Interviewer: The target is a response regulator from the Terrabacteria group: MPRILIADDSPAIRLLVKRHLQTDGHEVVEAADGPEALELGRNESFDLAILDQLMPGLKGIDVLQTWRSEGRDFPVVLLSGVDDHHAVVNSLSEGAADYIRKPFSPTELKARIDRILVTPA

The starting nanobody, numbered sequentially along its chain, is: QVQLVESGGGLVQAGGSLRLSCAASGSIANAIVAGWYRQAPGKQRELVAAIDSDGGLYYADSVKGRFTLSRDNAKNTVYLQMNSLKPEDTAVYYCNVISSGSYWGQGTQVTVSS

A model of the two together, with the target as the first chain:
């Protein structure tokens, strides 16, 4: 079963994401800030990580870049509430699998996650 | 960009009820999540109840069965009905709405006397 990291400083966001993914039998691991997310991705294997861009300590893009520089290559989805075209372009060129603007619905998020996790490709 | 105004707090005896309201200055219909946190003196802020854009509801175990969260999208308002209040429910209650950003109210004091 896919093992997914959710990193967001909002307990409510982590809870809603966890509930929707666990309904499909996914294992969900939570991080509340950038440094915690970074260390989890260093020490554990994930099929996908969902990173909020703005987290205490380290931004989601910085966590992604560090993982890539250390040879960690699992798919990463970035969440952003910033309406910044450069942030979108940079995130995808830096190797993000998707970049999702807030607000999003749980149904929309799940569909995008499922598309990335779909192994029929 | 969204301003939140909480109301409905106050002093109540144990076993009593209060209804908190959180009025938003803009639409909350597409918010990812809206809900209430609380912070007692000397403790960390904790999630009490939340509702997502699909209508999914969460309650902390300590309040389940006693508190009811609802949302009125036409009025851009989130409500927390608090029944069977206990002294341990005493805290400042904060409304939080997450959409393009994370927005917080200034808090409303709830004090439950024994």

Designer: All structures and binding effects here are computed rather than measured.

Interviewer: The first candidate changes the binder's Val33 to Ile and Asp52 to Pro. Val33 rests on target Ala12 and Ile13, and Asp52 on target Pro106. What happens?

Designer: It ranks worse. Ile33 keeps the same partners, but Pro52 shifts to target Leu16. Binder Asp54 loses Pro106 and a hydrogen bond to target Thr107, gaining one to target His20. Proline may distort CDR2.

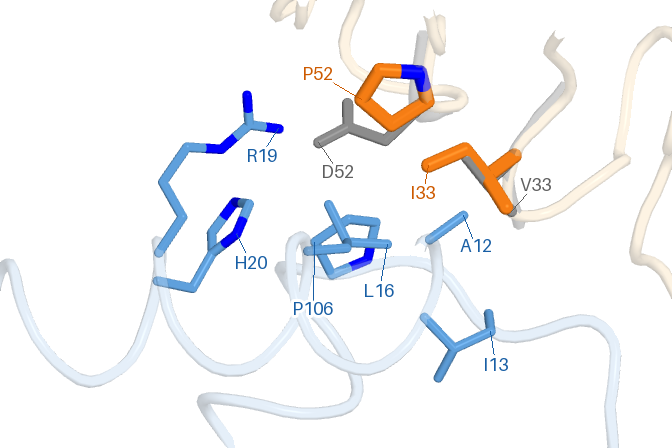
Val33 to Ile and Asp52 to Pro near target Ala12, Ile13 and Pro106, with old side chains gray, new ones orange and target residues blue. Here and below, any dashes link polar atoms that lie close in one sampled model; some don't hold up in repeat predictions, and the text doesn't count them.

Interviewer: What about Ser53 to Thr with Ile98 to Val? Ser53 grazes target Phe104, Ser105 and Pro106, while Ile98 meets target Ile13.

Designer: The pair is predicted to be harmless, with no real gain, so the starting design remains the template. Thr53 settles against Ser105 and Val98 still reaches Ile13, as might be expected of conservative mutations.

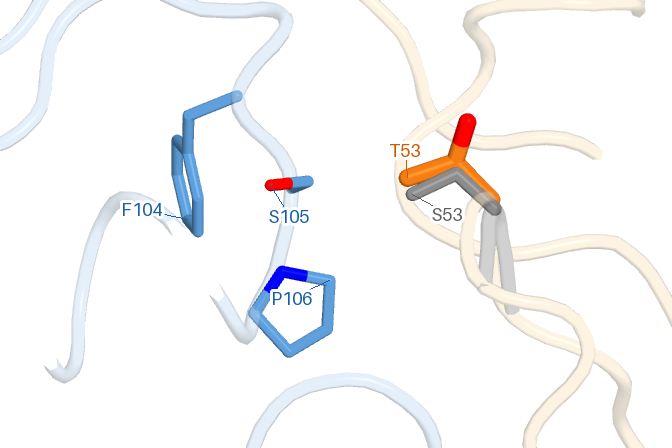
Ser53 to Thr beside target Phe104, Ser105 and Pro106.

Interviewer: Next come Tyr58 to Leu and Ser99 to Leu. Tyr58 in CDR2 lies against target Leu15 and Arg19, and Ser99 in CDR3 skims target Lys102 and Pro103.

Designer: Computed binding goes up, and this becomes the template. Leu58 contacts target Leu15 and Leu16, while Leu99 stays peripheral. An aliphatic side chain may suit those helical leucines, though either mutation could be responsible.

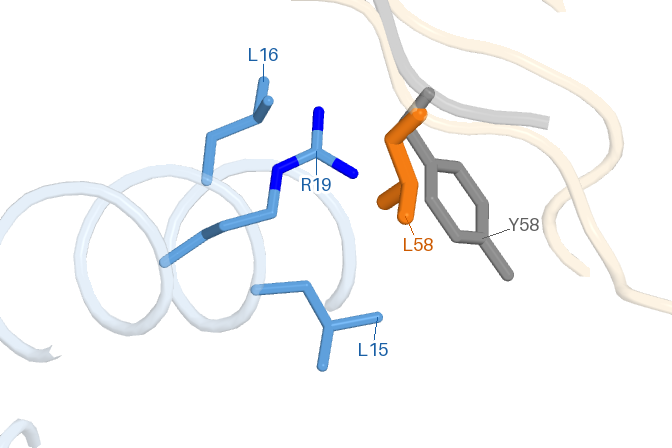
Tyr58 to Leu beside target Leu15, Leu16 and Arg19.

Interviewer: And Ile51 to Phe with Ser100 to Thr? Ile51 just reaches target Leu16, and Ser100 brushes target Gly81, Lys102 and Pro103.

Designer: That ranks far lower. Thr100 finds target Val82, but Phe51 has no lasting contact. Binder Val33 loses target Ile13 and Leu16, and binder Asp52 its hydrogen bond to target His20. The bulky ring may displace its neighbors.

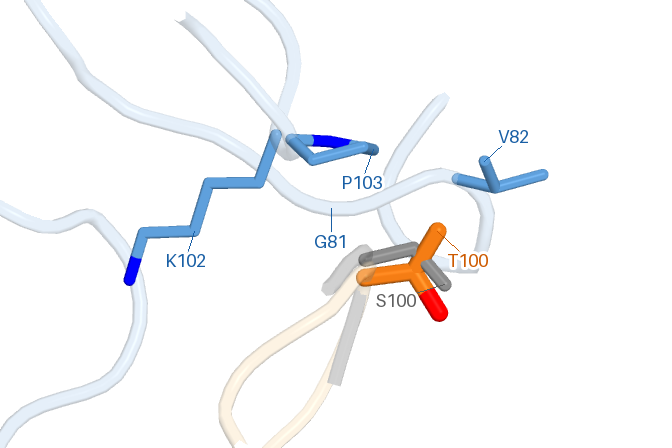
Ser100 to Thr near target Gly81, Val82, Lys102 and Pro103.

Interviewer: How do Ser53 to Gly and Leu99 to Trp fare? Both old residues lightly touch the target stretch from Lys102 to Pro106.

Designer: They rank worse. Gly53 has no stable contact, Trp99 gains none despite its size, and binder Val33 loses target Ile13. Glycine might loosen CDR2.

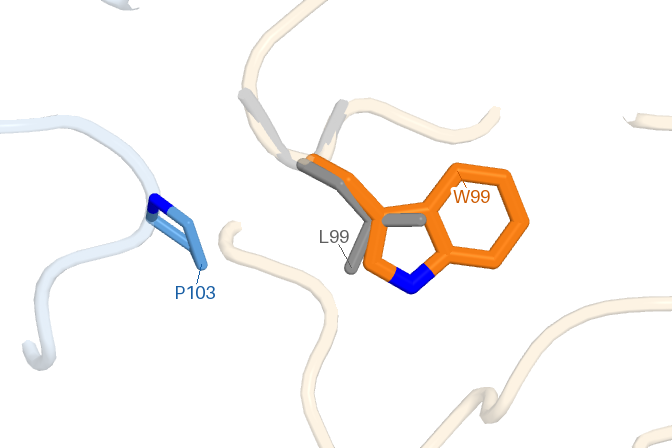
Leu99 to Trp beside target Pro103.

Interviewer: Suppose we take Ser53 to Thr and Ser100 to Phe, where the serines skim the target around Ser105 and Pro103, respectively.

Designer: Computed binding goes down. Thr53 remains marginal and Phe100 leans on Pro103, so the contacts don't explain the drop.

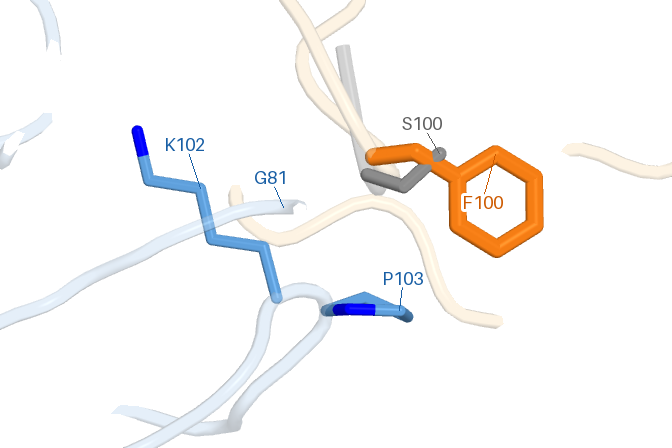
Ser100 to Phe near target Gly81, Lys102 and Pro103.

Interviewer: What of Gly56 to Arg and Leu99 to Asp? Gly56 grazes target Leu16 and Arg19, and Leu99 target Lys102 and Pro103.

Designer: Together they are predicted to be very harmful. Arg56 makes only faint contacts, Asp99 meets Pro103, and binder Asp52 loses its hydrogen bond to target His20. Neither new charge finds a salt bridge, which may leave the cost of shedding water unpaid.

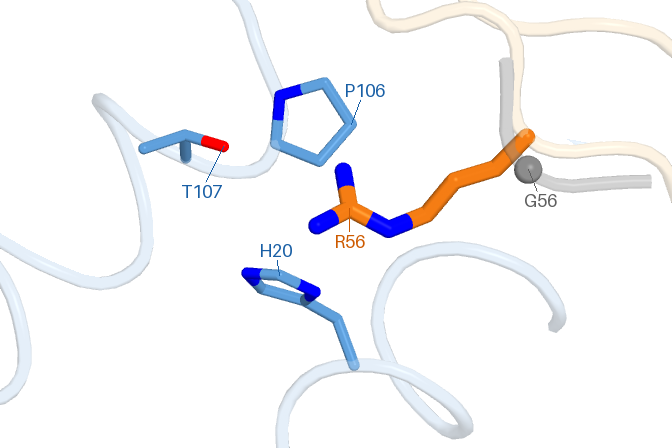
Gly56 to Arg near target His20, Pro106 and Thr107.

Interviewer: Consider Ile32 to Pro and Leu57 to Arg. Ile32 in CDR1 nestles among target Ile13, Lys102, Pro103 and Phe104, and Leu57's backbone hydrogen-bonds to target Arg19.

Designer: This candidate ranks far worse. Arg57 keeps the backbone bond, but Pro32 retains only Pro103. Lost hydrophobic packing is a likely cause, though a positive charge near Arg19 could contribute.

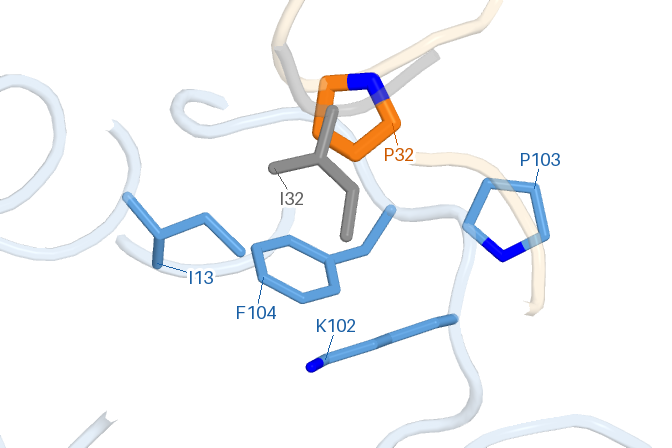
Ile32 to Pro among target Ile13, Lys102, Pro103 and Phe104.

Interviewer: And Asp52 to Thr with Ser53 to Arg? Asp52 hydrogen-bonds to target His20 and touches target Pro106, which Ser53 also brushes.

Designer: The pair ranks lower. Thr52 contacts target Leu16 and Pro106 without the His20 bond, and Arg53 meets target Ser105. Binder Val33 loses packing, and binder Lys64 comes close to target Arg19, so charge repulsion may add to the cost.

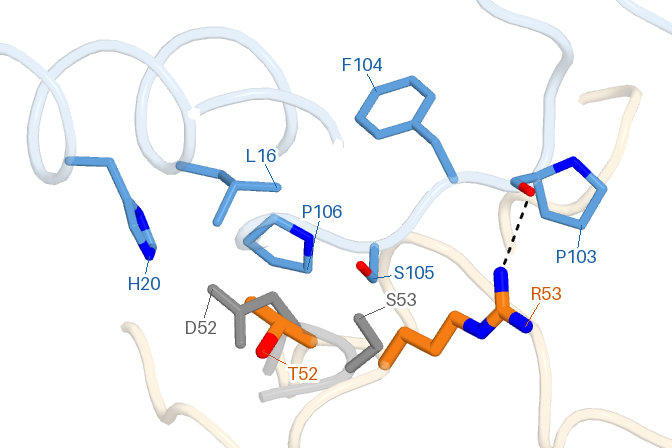
Asp52 to Thr and Ser53 to Arg near target Leu16, His20, Ser105 and Pro106.

Interviewer: How about Leu58 to Met and Ser100 to Glu? Leu58 sits on target Leu15 and Leu16, while Ser100 hardly reaches target Gly81, Lys102 and Pro103.

Designer: They rank higher, and both enter the template. Met58 spans the two leucines and target Arg19, and Glu100 rests against Gly81. Longer, flexible side chains may improve the fit, though their effects can't be separated. The gain comes despite binder Val33 losing target Ile13, and binder Asp52 trading its bond to target His20 for contact with Leu16.

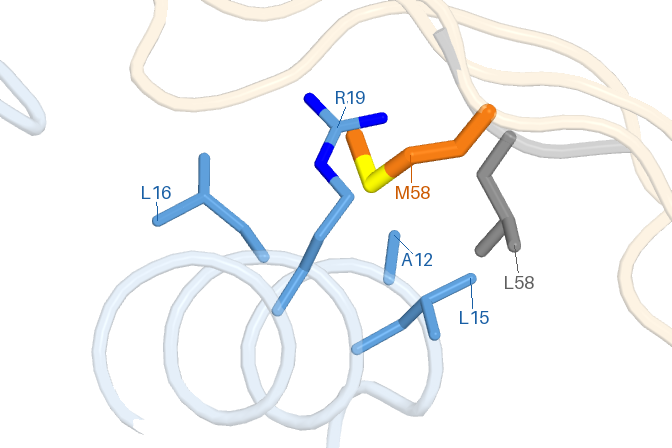
Leu58 to Met beside target Leu15, Leu16 and Arg19.

Interviewer: Then Leu57 to Thr and Leu99 to Pro? Leu57 has its backbone bond to target Arg19, and Leu99 skims target Lys102 and Pro103.

Designer: Computed binding goes down. Those contacts persist, and binder Glu100 even gains Lys102, so the contacts offer no explanation. Proline might constrain CDR3 unfavorably.

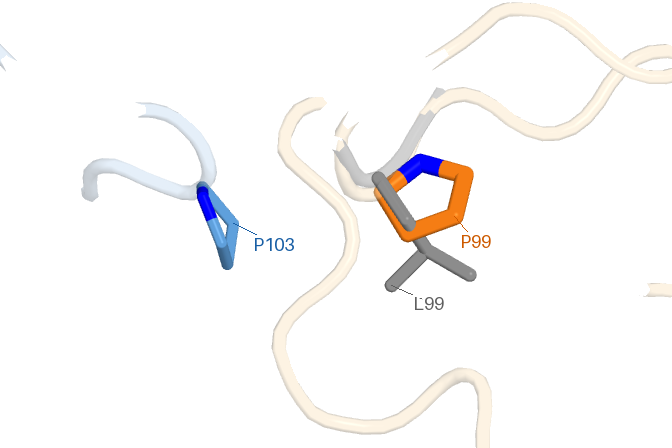
Leu99 to Pro beside target Pro103.

Interviewer: Now take Val33 to Leu and Asp54 to Ser. Val33 touches target Ala12, while Asp54 lies against target Pro106 and hydrogen-bonds to target Thr107.

Designer: That ranks much lower. Leu33 adds target Ile13 and Leu16, but Ser54 loses the hydrogen bond and only grazes Pro106. Serine may be too short to replace the carboxylate, or leucine may crowd the helix.

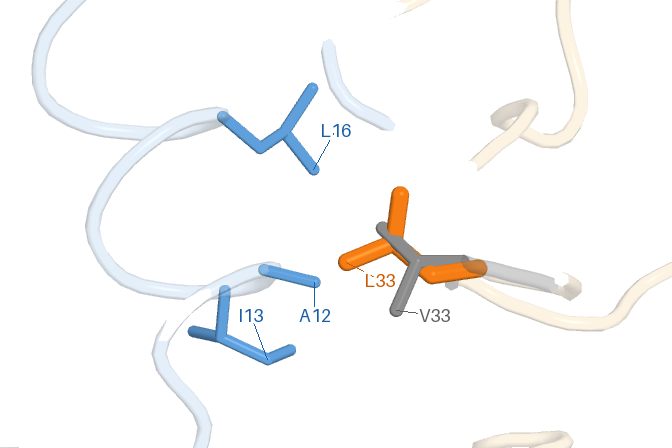
Val33 to Leu beside target Ala12, Ile13 and Leu16.

Interviewer: What follows from Ser53 to Lys and Gly56 to Tyr? Ser53 brushes target Phe104 through Pro106, and Gly56 now has no consistent partner.

Designer: The combination is predicted to be strongly harmful. Lys53 meets target Ser105, Tyr56 skims target His20, and binder Asp52 regains its His20 bond. None of that explains the loss, but the CDR2 turn may need glycine's backbone freedom.

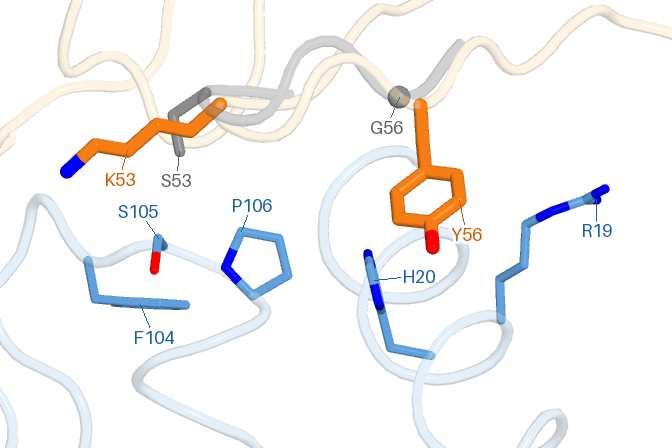
Ser53 to Lys and Gly56 to Tyr near target His20 and Ser105.

Interviewer: And Ile32 to Phe with Ser53 to Tyr? Ile32 bridges target Ile13 and the target's Lys102 to Phe104 loop, with Ser53 at that loop's edge.

Designer: Computed binding goes down sharply. Phe32 adds target Leu16 and Tyr53 contacts target Ser105, while binder Asp52 loses target Pro106. Two aromatic rings may be more than this surface accommodates.

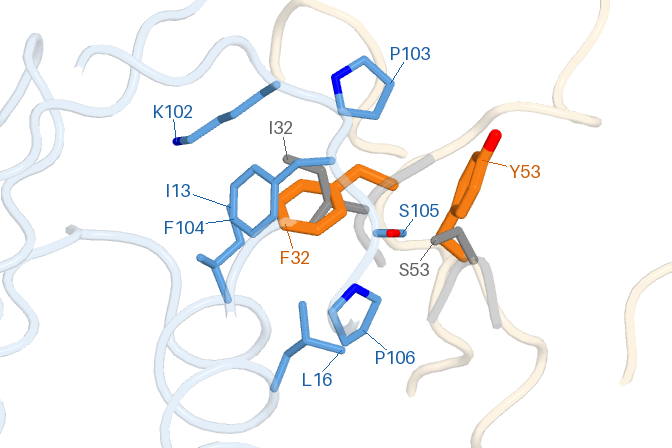
Ile32 to Phe and Ser53 to Tyr near target Ile13, Leu16, Phe104 and Ser105.

Interviewer: How do Ile32 to Leu and Met58 to Trp compare? Ile32 makes that same bridge, and Met58 covers target Leu15, Leu16 and Arg19.

Designer: They rank far worse. Leu32 loses target Pro103, and Trp58 keeps only Leu15. Both are hydrophobic, which suggests that shape matters too.

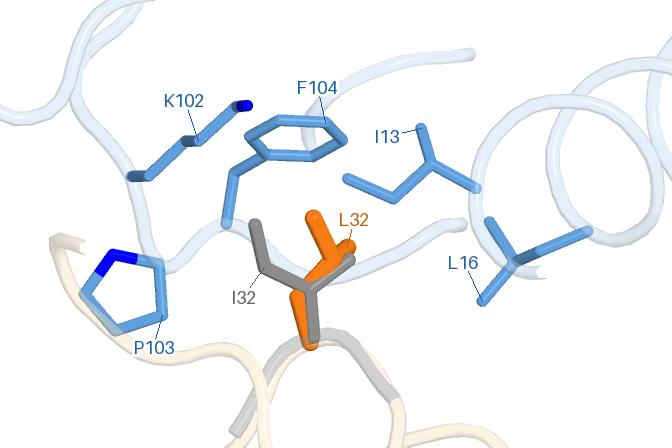
Ile32 to Leu among target Ile13, Lys102, Pro103 and Phe104.

Interviewer: What about Met58 to Asn and Glu100 to Thr? Met58 lies along that target helix, and Glu100 against target Gly81.

Designer: This is predicted to be harmful. Both new residues make only glancing contact, probably because they are shorter, and polar asparagine seems a poor match for leucines.

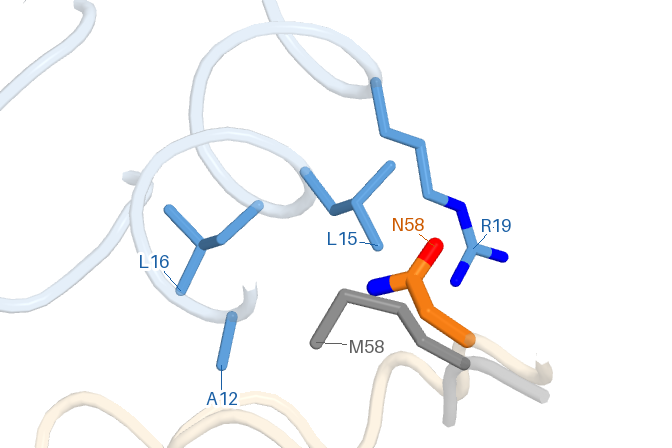
Met58 to Asn beside target Leu15, Leu16 and Arg19.

Interviewer: Which design comes out best overall?

Designer: The one carrying Tyr58 to Met, Ser99 to Leu and Ser100 to Glu. It ranks better than the start, and its interface is predicted with confidence: QVQLVESGGGLVQAGGSLRLSCAASGSIANAIVAGWYRQAPGKQRELVAAIDSDGGLMYADSVKGRFTLSRDNAKNTVYLQMNSLKPEDTAVYYCNVILEGSYWGQGTQVTVSS

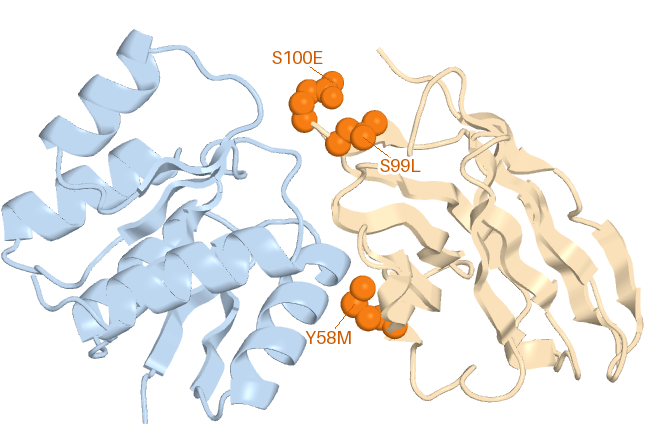
The final complex, with the target pale blue, the binder pale orange and the mutated side chains as orange spheres.

Interviewer: So what does this target want from a binder?

Designer: The predictions favor well-fitted hydrophobic side chains: isoleucine at binder position 32, between target Ile13 and the Pro103 loop, and flexible methionine at 58, across target Leu15, Leu16 and Arg19. Binder Val33, Tyr37, Leu47 and Ile98 cover target Pro11 through Ile13, although Tyr37 and Leu47 are never varied.

They also favor keeping binder Asp52 and Asp54 beside target Pro106, with hydrogen bonds from Asp54 to target Thr107 and from the binder's Leu57 backbone to target Arg19. In CDR3, they lean toward Leu99 and a Glu100 that reaches target Gly81.

They disfavor prolines in the binding loops, large side chains at binder positions 53 and 56, and aromatic rings at 32 and 51. Because the mutations come in pairs, each single-position preference remains an inference.